A tryptophan on one of the target's helices was the landmark of this site, with a glycine-rich loop and a methionine-bearing strand nearby. The target was an Activator of Hsp90 ATPase homologue 1/2-like C-terminal domain-containing protein from Actinomycetes.

Target sequence: MSTTTARTQTHATFVLERDYAAPVDRVWAAFADPDLKKQWFGGGDFEDVEVSEDFRVGGVAINSGTMNGQRSEFRATYTDIVDRERIVYVYDMWNDGVHASTSITTVVLEPTEAGTHLTFTEQGVHLDGVHGPGPEAAAGREHGTGWLLDRIADVVERA

The starting design was an 89-residue minibinder: SRARVIRLASVARRAASEEIWDIAERYHDRRRRSPRRDADADRADAAELIALAKEYLRELGEDDVEGFDVSDFDEEEIDLLFDLIFFPF

Predicted starting complex, target first:
């Protein structure tokens, strides 16, 4: 029995939507092209950074680094890719080697008259308070994801 | 200093309050919408964030950032602070 830590599991689902003033091919490239993806997804000021991207079904995406002496690790496996339409991946997060969460993410792109509509759906479980109390960890994930989706606009909407 | 920015961001992320999220979103919305920086508003947001971080630590009996003041940070450091708060990991 742990002296201070109880096992917890907090499940959460969120859906975020964005409209980008850019064609579907361009928004898709923000996910599919590692040079574009690192412009909105990468962390700039971490130490010992490991970033890799194998964008195919069964491929693995890694994004890890150290901040303030703490190691953050992201590892995703792509489970479904329908060209220019849908991406599904499962990912885990660790903090200092301790498993913090597991999630399923679904990205759907649909062309519109003005550009592209993106729907980002994530379902996950936050474990053992590794990223703080479960409800707060889930809220932080949603806020941070929304911020990342706003950064996509900066990359894809440049003339 | 960069080390101070990182420590402050780490504290703010641990506190994870709705108020901190609101300040960070307001900062980013303003920076995105305006081609010209509003230095007074940016520093006001940073000062409010620092105050919340200190309050959080006081409630826990910690003093990790107790001596920090908004005047310790330049514009680039404040930008980094707010970016680190939202970085999802």
């Amino acid at each position: 029995m742990s002296t201070t830590t109880a096992r917890t599991q907090t499940h959460a689902t969120f859906v975020l939507e964005r409209d980008y003033a850019a064609p579907v091919d361009r928004v898709w490239a923000a996910f599919a092209d590692p040079d574009l993806k690192k412009q909105w997804f990468g962390g700039g000021d971490f130490e010992d950074v490991e970033v890799s991207e194998d964008f195919r079904v069964g491929g693995v995406a890694i994004n890890s680094g150290t901040m303030n002496g703490q190691r953050s690790e992201f590892r995703a496996t792509y489970t479904d890719i329908v060209d220019r339409e849908r991406i599904v991946y499962v990912y885990d997060m660790w903090n200092d080697g301790v498993h913090a969460s597991t999630s399923i993410t679904t990205v759907v792109l649909e062309p519109t008259e003005a550009g592209t509509h993106l729907t980002f759906t994530e379902q996950g479980v936050h474990l053992d308070g590794v990223h703080g109390p479960g409800p707060e960890a889930a809220a932080g994930r949603e806020h941070g994801t929304g911020w990342l989706l706003d950064r996509i606009a900066d990359v894809v909407e440049r003339a | 200093s960069r080390a101070r920015v990182i420590r402050l961001a780490s504290v703010a992320r641990r506190a994870a309050s709705e108020e901190i999220w609101d300040i960070a979103e307001r900062y980013h919305d303003r920076r995105r919408r305006s081609p010209r920086r509003d230095a007074d508003a940016d520093r006001a947001d940073a000062a409010e964030l620092i105050a919340l971080a200190k309050e959080y630590l006081r409630e826990l009996g910690e003093d990790d950032v107790e001596g920090f003041d908004v005047s310790d940070f330049d514009e680039e450091e404040i930008d980094l602070l707010f970016d680190l708060i939202f970085f999802p990991f």

None of these binders was made or assayed; their structures and binding effects are all predictions.

In the starting model, the binder's first helix lay against target Asp45, Met67 and Asn68. Its second helix followed the target helix carrying His143, the landmark Trp147 and Asp150, while its fourth helix and C-terminal tail reached between that helix and the glycine-rich loop. Each mutation was made in the working design, the best binder up to that point, and judged against it.

## Design 1: Phe87→Ile

Phe87, in the binder's tail, rested against target Gly42, Gly43, Phe46 and Trp147. With isoleucine there, computed binding was about the same, and the working design stayed as it was. Ile87 kept those partners except Gly42, which binder Phe89 picked up while losing its backbone hydrogen bond to target Ser72. An aromatic ring seemed unnecessary at 87.

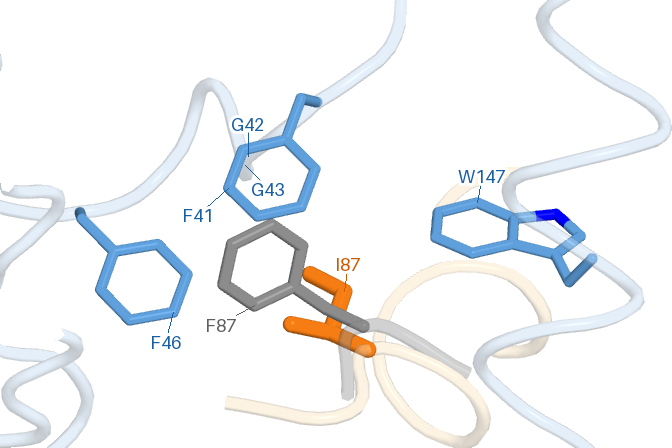
Phe87→Ile, with the old side chain gray, the new one orange, and target Phe41, Gly42, Gly43, Phe46 and Trp147 blue. Here and below, any dashes link polar atoms that lie close in one sampled model; the description keeps to bonds found in a majority of the models.

## Design 2: Arg7→Ser

On the binder's first helix, Arg7 only grazed target Asn68. Shortening it to serine left computed binding level. The binder shifted on the target, but Ser7 remained just as peripheral, which probably explained the indifference.

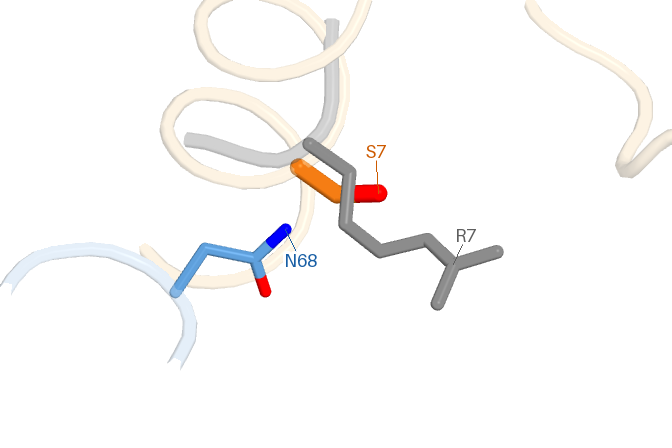
Arg7→Ser beside target Asn68.

## Design 3: Trp21→Phe

Trp21, on the binder's second helix, lay over target Gly140 and His143. Computed binding held steady with phenylalanine. The smaller ring covered the same residues and Ala139 too. Glycine leaves a helix backbone exposed, and either flat ring could presumably settle onto it.

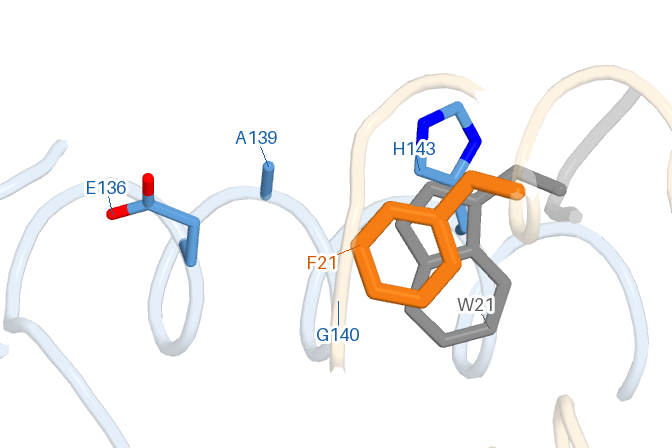
Trp21→Phe with target Glu136, Ala139, Gly140 and His143.

## Design 4: Arg32→Val

Further along the second helix, Arg32 leaned on target Asp150 and formed a salt bridge with it. Valine made no appreciable difference to computed binding. It found no lasting contact, but binder His28 gained a hydrogen bond to Asp150, which may have compensated.

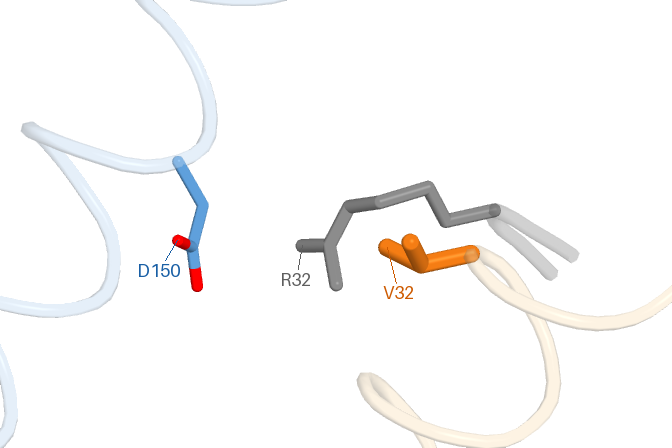
Arg32→Val near target Asp150.

## Design 5: Pro88→Leu

Pro88 sat in the binder's tail, touching target Leu148. When it became leucine, computed binding went up, and the mutation was carried forward.

Leu88 met target Asn63 instead. Binder Glu25 gained contact with target His143, and binder Phe86 with target Gly144, although binder Phe89 let go of target Phe41, Phe74 and Ser72. Releasing proline's backbone constraint may have let the tail settle better, but no single contact accounted for the gain.

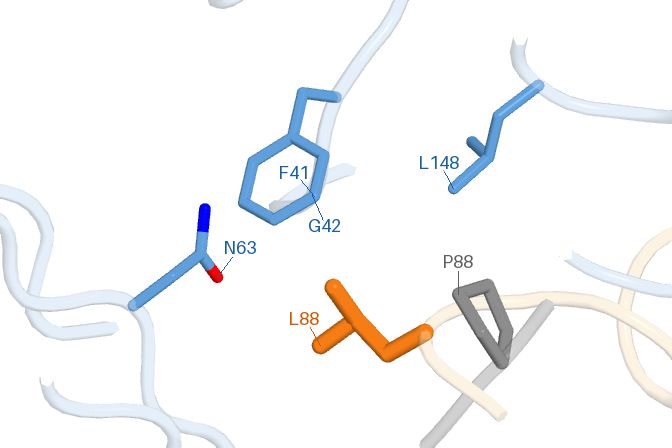
Pro88→Leu among target Phe41, Gly42, Asn63 and Leu148.

## Design 6: Trp21→Leu

In the new working design, Trp21 covered target Ala139, Gly140 and His143 and hydrogen-bonded to the backbone of Glu136. Leucine brought computed binding down and was dropped. Of those partners it retained only Gly140, and a new contact between binder Ala9 and target Met67 did not make up the difference. A branched side chain probably covered this shallow surface less well than a ring.

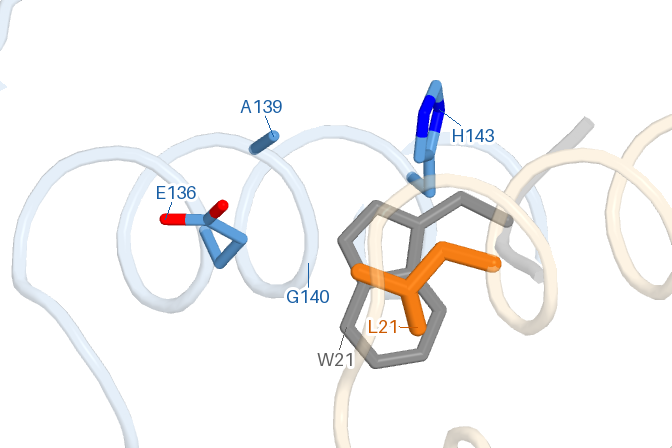
Trp21→Leu against target Glu136, Ala139, Gly140 and His143.

## Design 7: Arg32→Ala

Arg32, still paired with target Asp150, was cut back to alanine. Computed binding went down, so arginine stayed.

The binder shifted, bringing Ala32 against target Trp147. Binder Asp29 gained a hydrogen bond to Trp147 and a salt bridge to target Arg151, but the first helix lost packing against target Met67 and Asn68. Since valine had given up the Asp150 salt bridge without cost, albeit in an earlier background, the loosened first helix seemed the likelier cause.

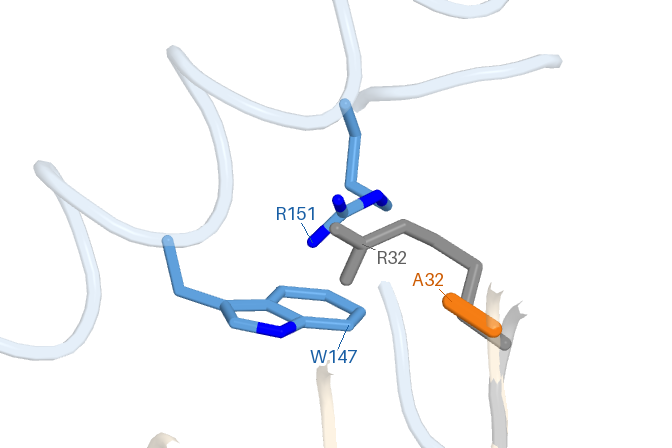
Arg32→Ala with target Trp147 and Arg151, the old binder superimposed on the new pose.

## Design 8: Glu25→Gln

Glu25, on the second helix, lay against target His143 and hydrogen-bonded to it. Swapping the acid for its amide raised computed binding, and Gln25 joined the working design. It made the same contacts, so these did not explain the gain. Possibly it helped to shed a negative charge facing a target helix that carried Glu136 and Asp150.

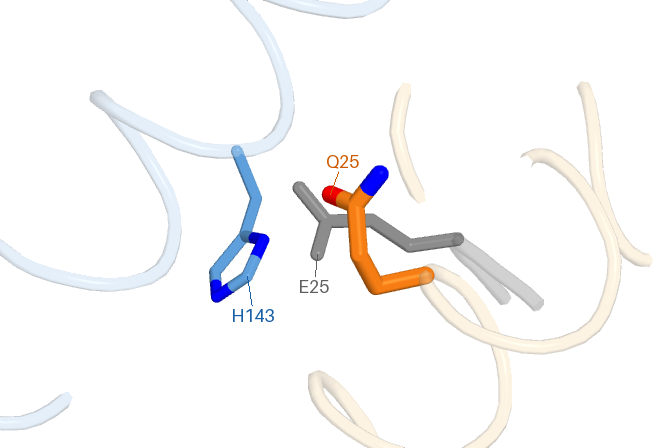
Glu25→Gln beside target His143.

## Design 9: Trp21→Phe

With Leu88 and Gln25 in place, phenylalanine again replaced Trp21, which spanned target Glu136, Ala139, Gly140 and His143. Computed binding was essentially unchanged, and tryptophan remained. Phe21 preserved the packing without the hydrogen bond to Glu136, while binder Arg14 reached target Gln70. The ring's face apparently mattered more than that bond.

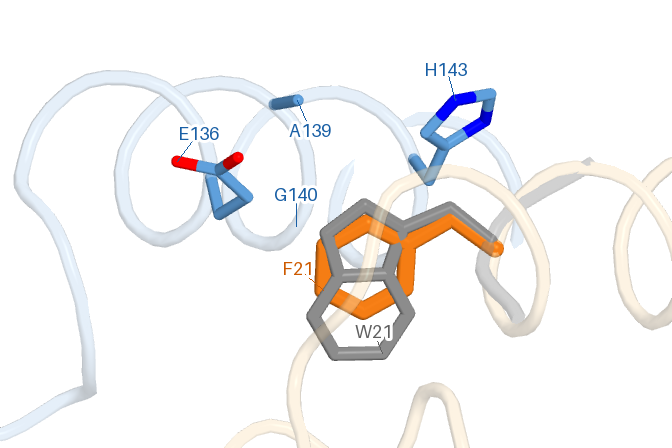
Trp21→Phe over target Glu136, Ala139, Gly140 and His143.

## Design 10: Glu18→Met

At the start of the binder's second helix, Glu18 made only glancing contact with target Glu136. Computed binding rose with methionine, and this became the working design. Met18 spread across target Pro135, Glu136 and Ala139. A flexible nonpolar chain probably suited the proline ring and alanine methyl, and removing an acid from beside another acid may also have helped.

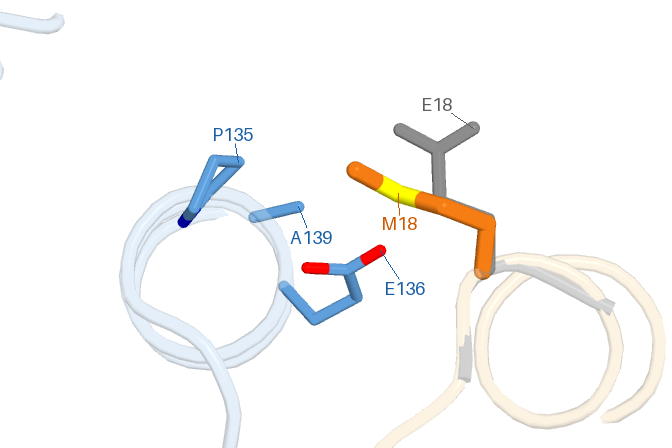
Glu18→Met with target Pro135, Glu136 and Ala139.

## Design 11: Met18→Pro

That methionine, lying across target Pro135, Glu136 and Ala139, was next exchanged for proline. Computed binding fell sharply, and Met18 was retained. Pro18 reached only Glu136. In the tail, Leu88 left target Asn63, and Phe89 traded target Gly140 for Met93. Lost coverage likely contributed, and proline's rigid backbone may also have disturbed the entry into the helix.

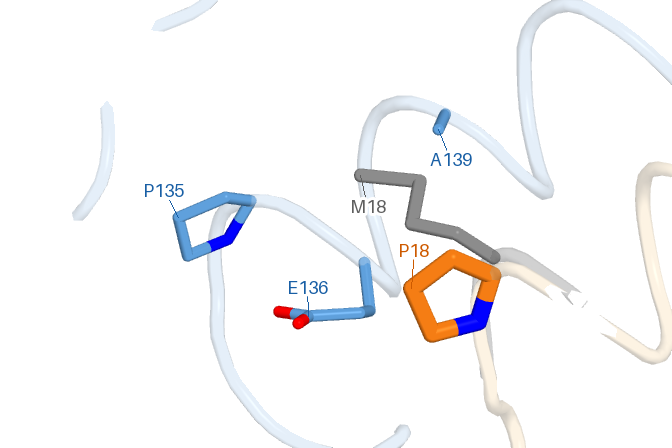
Met18→Pro facing target Pro135, Glu136 and Ala139.

## Design 12: Ser17→Arg

Ser17, in the loop before the binder's second helix, just brushed target Glu136. Arginine left computed binding where it had been. Despite its opposite charge, it scarcely engaged the glutamate, suggesting that this position was poorly placed for a salt bridge.

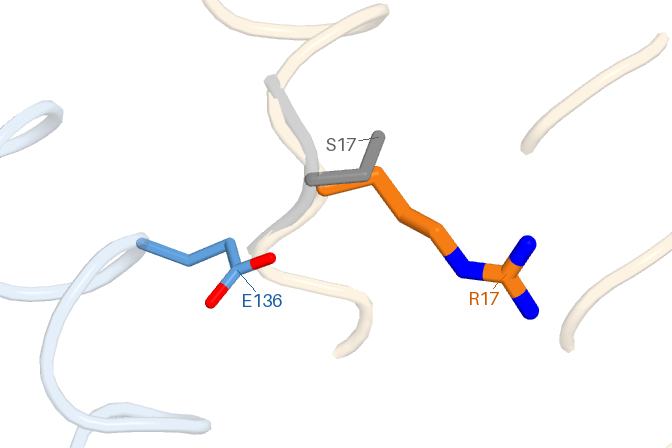
Ser17→Arg near target Glu136.

## Design 13: Arg32→Lys

Lysine took the place of Arg32, the salt-bridge partner of target Asp150. There was no real change in computed binding. Lys32 kept the bridge, although it came near the like charge of target Arg18, and seemed an adequate substitute. The tail exchanged the same contacts as in design 11, so that rearrangement alone was unlikely to have caused the earlier drop.

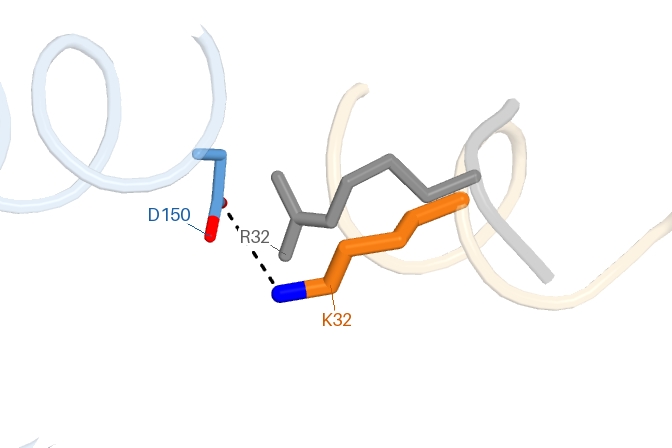
Arg32→Lys beside target Asp150.

## Design 14: Phe87→Leu

Phe87, still against target Gly42, Gly43, Phe46 and Trp147, became leucine. Computed binding stayed about level. Like isoleucine, leucine gave up only Gly42. Nearby, binder Phe89 moved from target Gly140 to Phe41, and binder Leu88 lost target Asn63. A bulky aliphatic side chain appeared sufficient here.

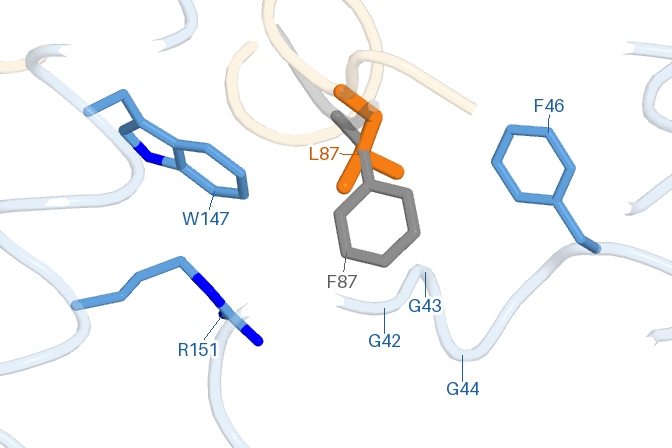
Phe87→Leu among target Gly42, Gly43, Gly44, Phe46, Trp147 and Arg151.

## Design 15: Trp21→Asn

Asparagine replaced the Trp21 ring that covered target Ala139, Gly140 and His143 and bonded to the Glu136 backbone. This sent computed binding far down, and the mutation was discarded. Asn21 touched only His143, and the tail lost target Asn63 and Gly140. Asparagine can donate a hydrogen bond, but it was probably too short and polar to stand in for a broad ring.

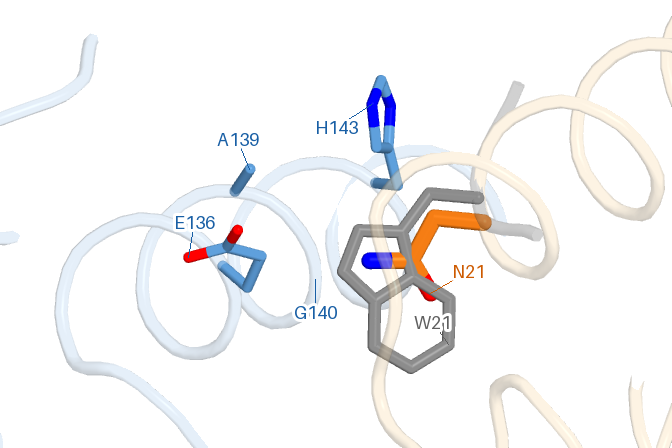
Trp21→Asn with target Glu136, Ala139, Gly140 and His143.

## Design 16: Phe87→Ile

Isoleucine was tried again at Phe87, whose target neighbors remained Gly42, Gly43, Phe46 and Trp147. Computed binding hardly moved, and phenylalanine stayed. Ile87 once more ceded Gly42 to binder Phe89, while binder Leu88 switched from target Asn63 to Leu148. The tail seemed to have several comparable ways of seating itself.

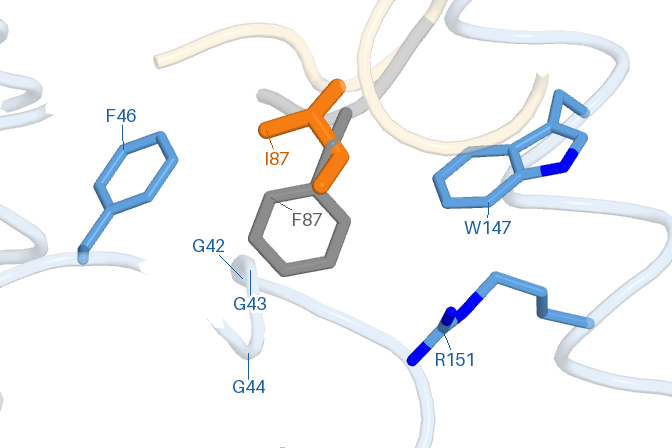
Phe87→Ile with target Gly42, Gly43, Gly44, Phe46, Trp147 and Arg151.

## Design 17: Leu84→Trp

Leu84, on the binder's fourth helix, touched both target Asp45 and Met67. Enlarging it to tryptophan lowered computed binding, so leucine was kept. Trp84 lay against target Gly44 and Asp45 and lost Met67. The indole may have been too large for leucine's place, trading a good nonpolar partner for a more polar stretch of loop.

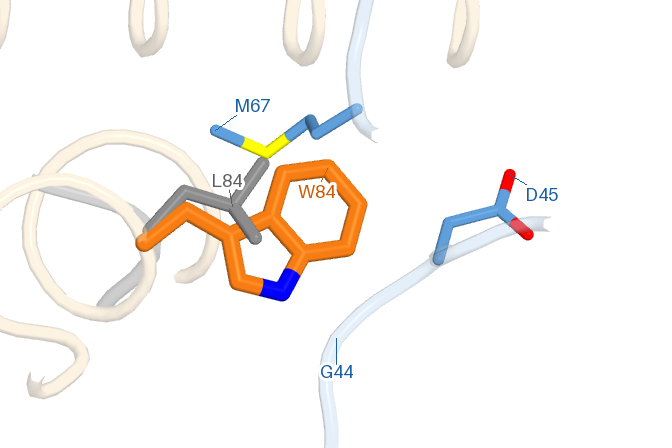
Leu84→Trp near target Gly44, Asp45 and Met67.

## Design 18: Ala16→Arg

Ala16, in the loop between the binder's first two helices, skimmed target His131, Gly132, Pro133 and Glu136. With arginine, computed binding dropped steeply, and the mutation was not kept. Arg16 pressed against His131 and Gly132, so added contact was no guide to the result. A long, charged side chain may have been hard to accommodate, or to keep hydrated, where the two loops approached.

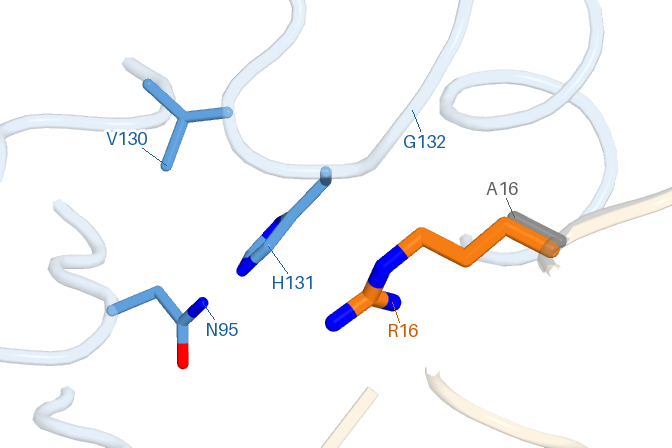
Ala16→Arg with target Asn95, Val130, His131 and Gly132.

## The final design

The best binder overall was design 10, carrying Glu18→Met + Glu25→Gln + Pro88→Leu. Its computed binding was far above that of the start, and its interface was predicted with confidence.

Final sequence: SRARVIRLASVARRAASMEIWDIAQRYHDRRRRSPRRDADADRADAAELIALAKEYLRELGEDDVEGFDVSDFDEEEIDLLFDLIFFLF

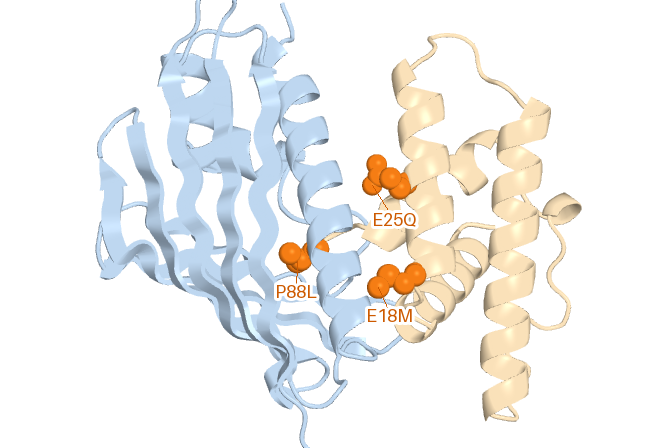
The whole final complex, with the target pale blue, the binder pale orange, and the mutated side chains Met18, Gln25 and Leu88 as orange spheres.

## What this target wanted

Along the target helix, the predictions favored an aromatic ring at binder position 21, lying over target Ala139, Gly140 and His143. Tryptophan and phenylalanine served about equally. Flanking it, methionine did best at 18, against target Pro135 and Ala139, and neutral glutamine did better than glutamate at 25, against target His143. Position 32 accepted arginine, lysine or valine, so its salt bridge to target Asp150 appeared optional.

At the binder's C-terminal end, the models favored leucine over tryptophan at 84, beside target Met67, and leucine over proline at 88. Position 87, against target Phe46 and Trp147, accepted each bulky hydrophobic residue tried. Binder His28, Asp83 and Phe86 also surrounded Trp147, and binder Ile6, Ser10 and Arg13 held the target's Met67 and Asn68, but these positions were never varied.

Predicted binding suffered most from proline at 18, a small polar residue at 21, and arginine in place of the small alanine at 16. Leucine at 21, alanine at 32 and tryptophan at 84 were also choices the predictions argued against.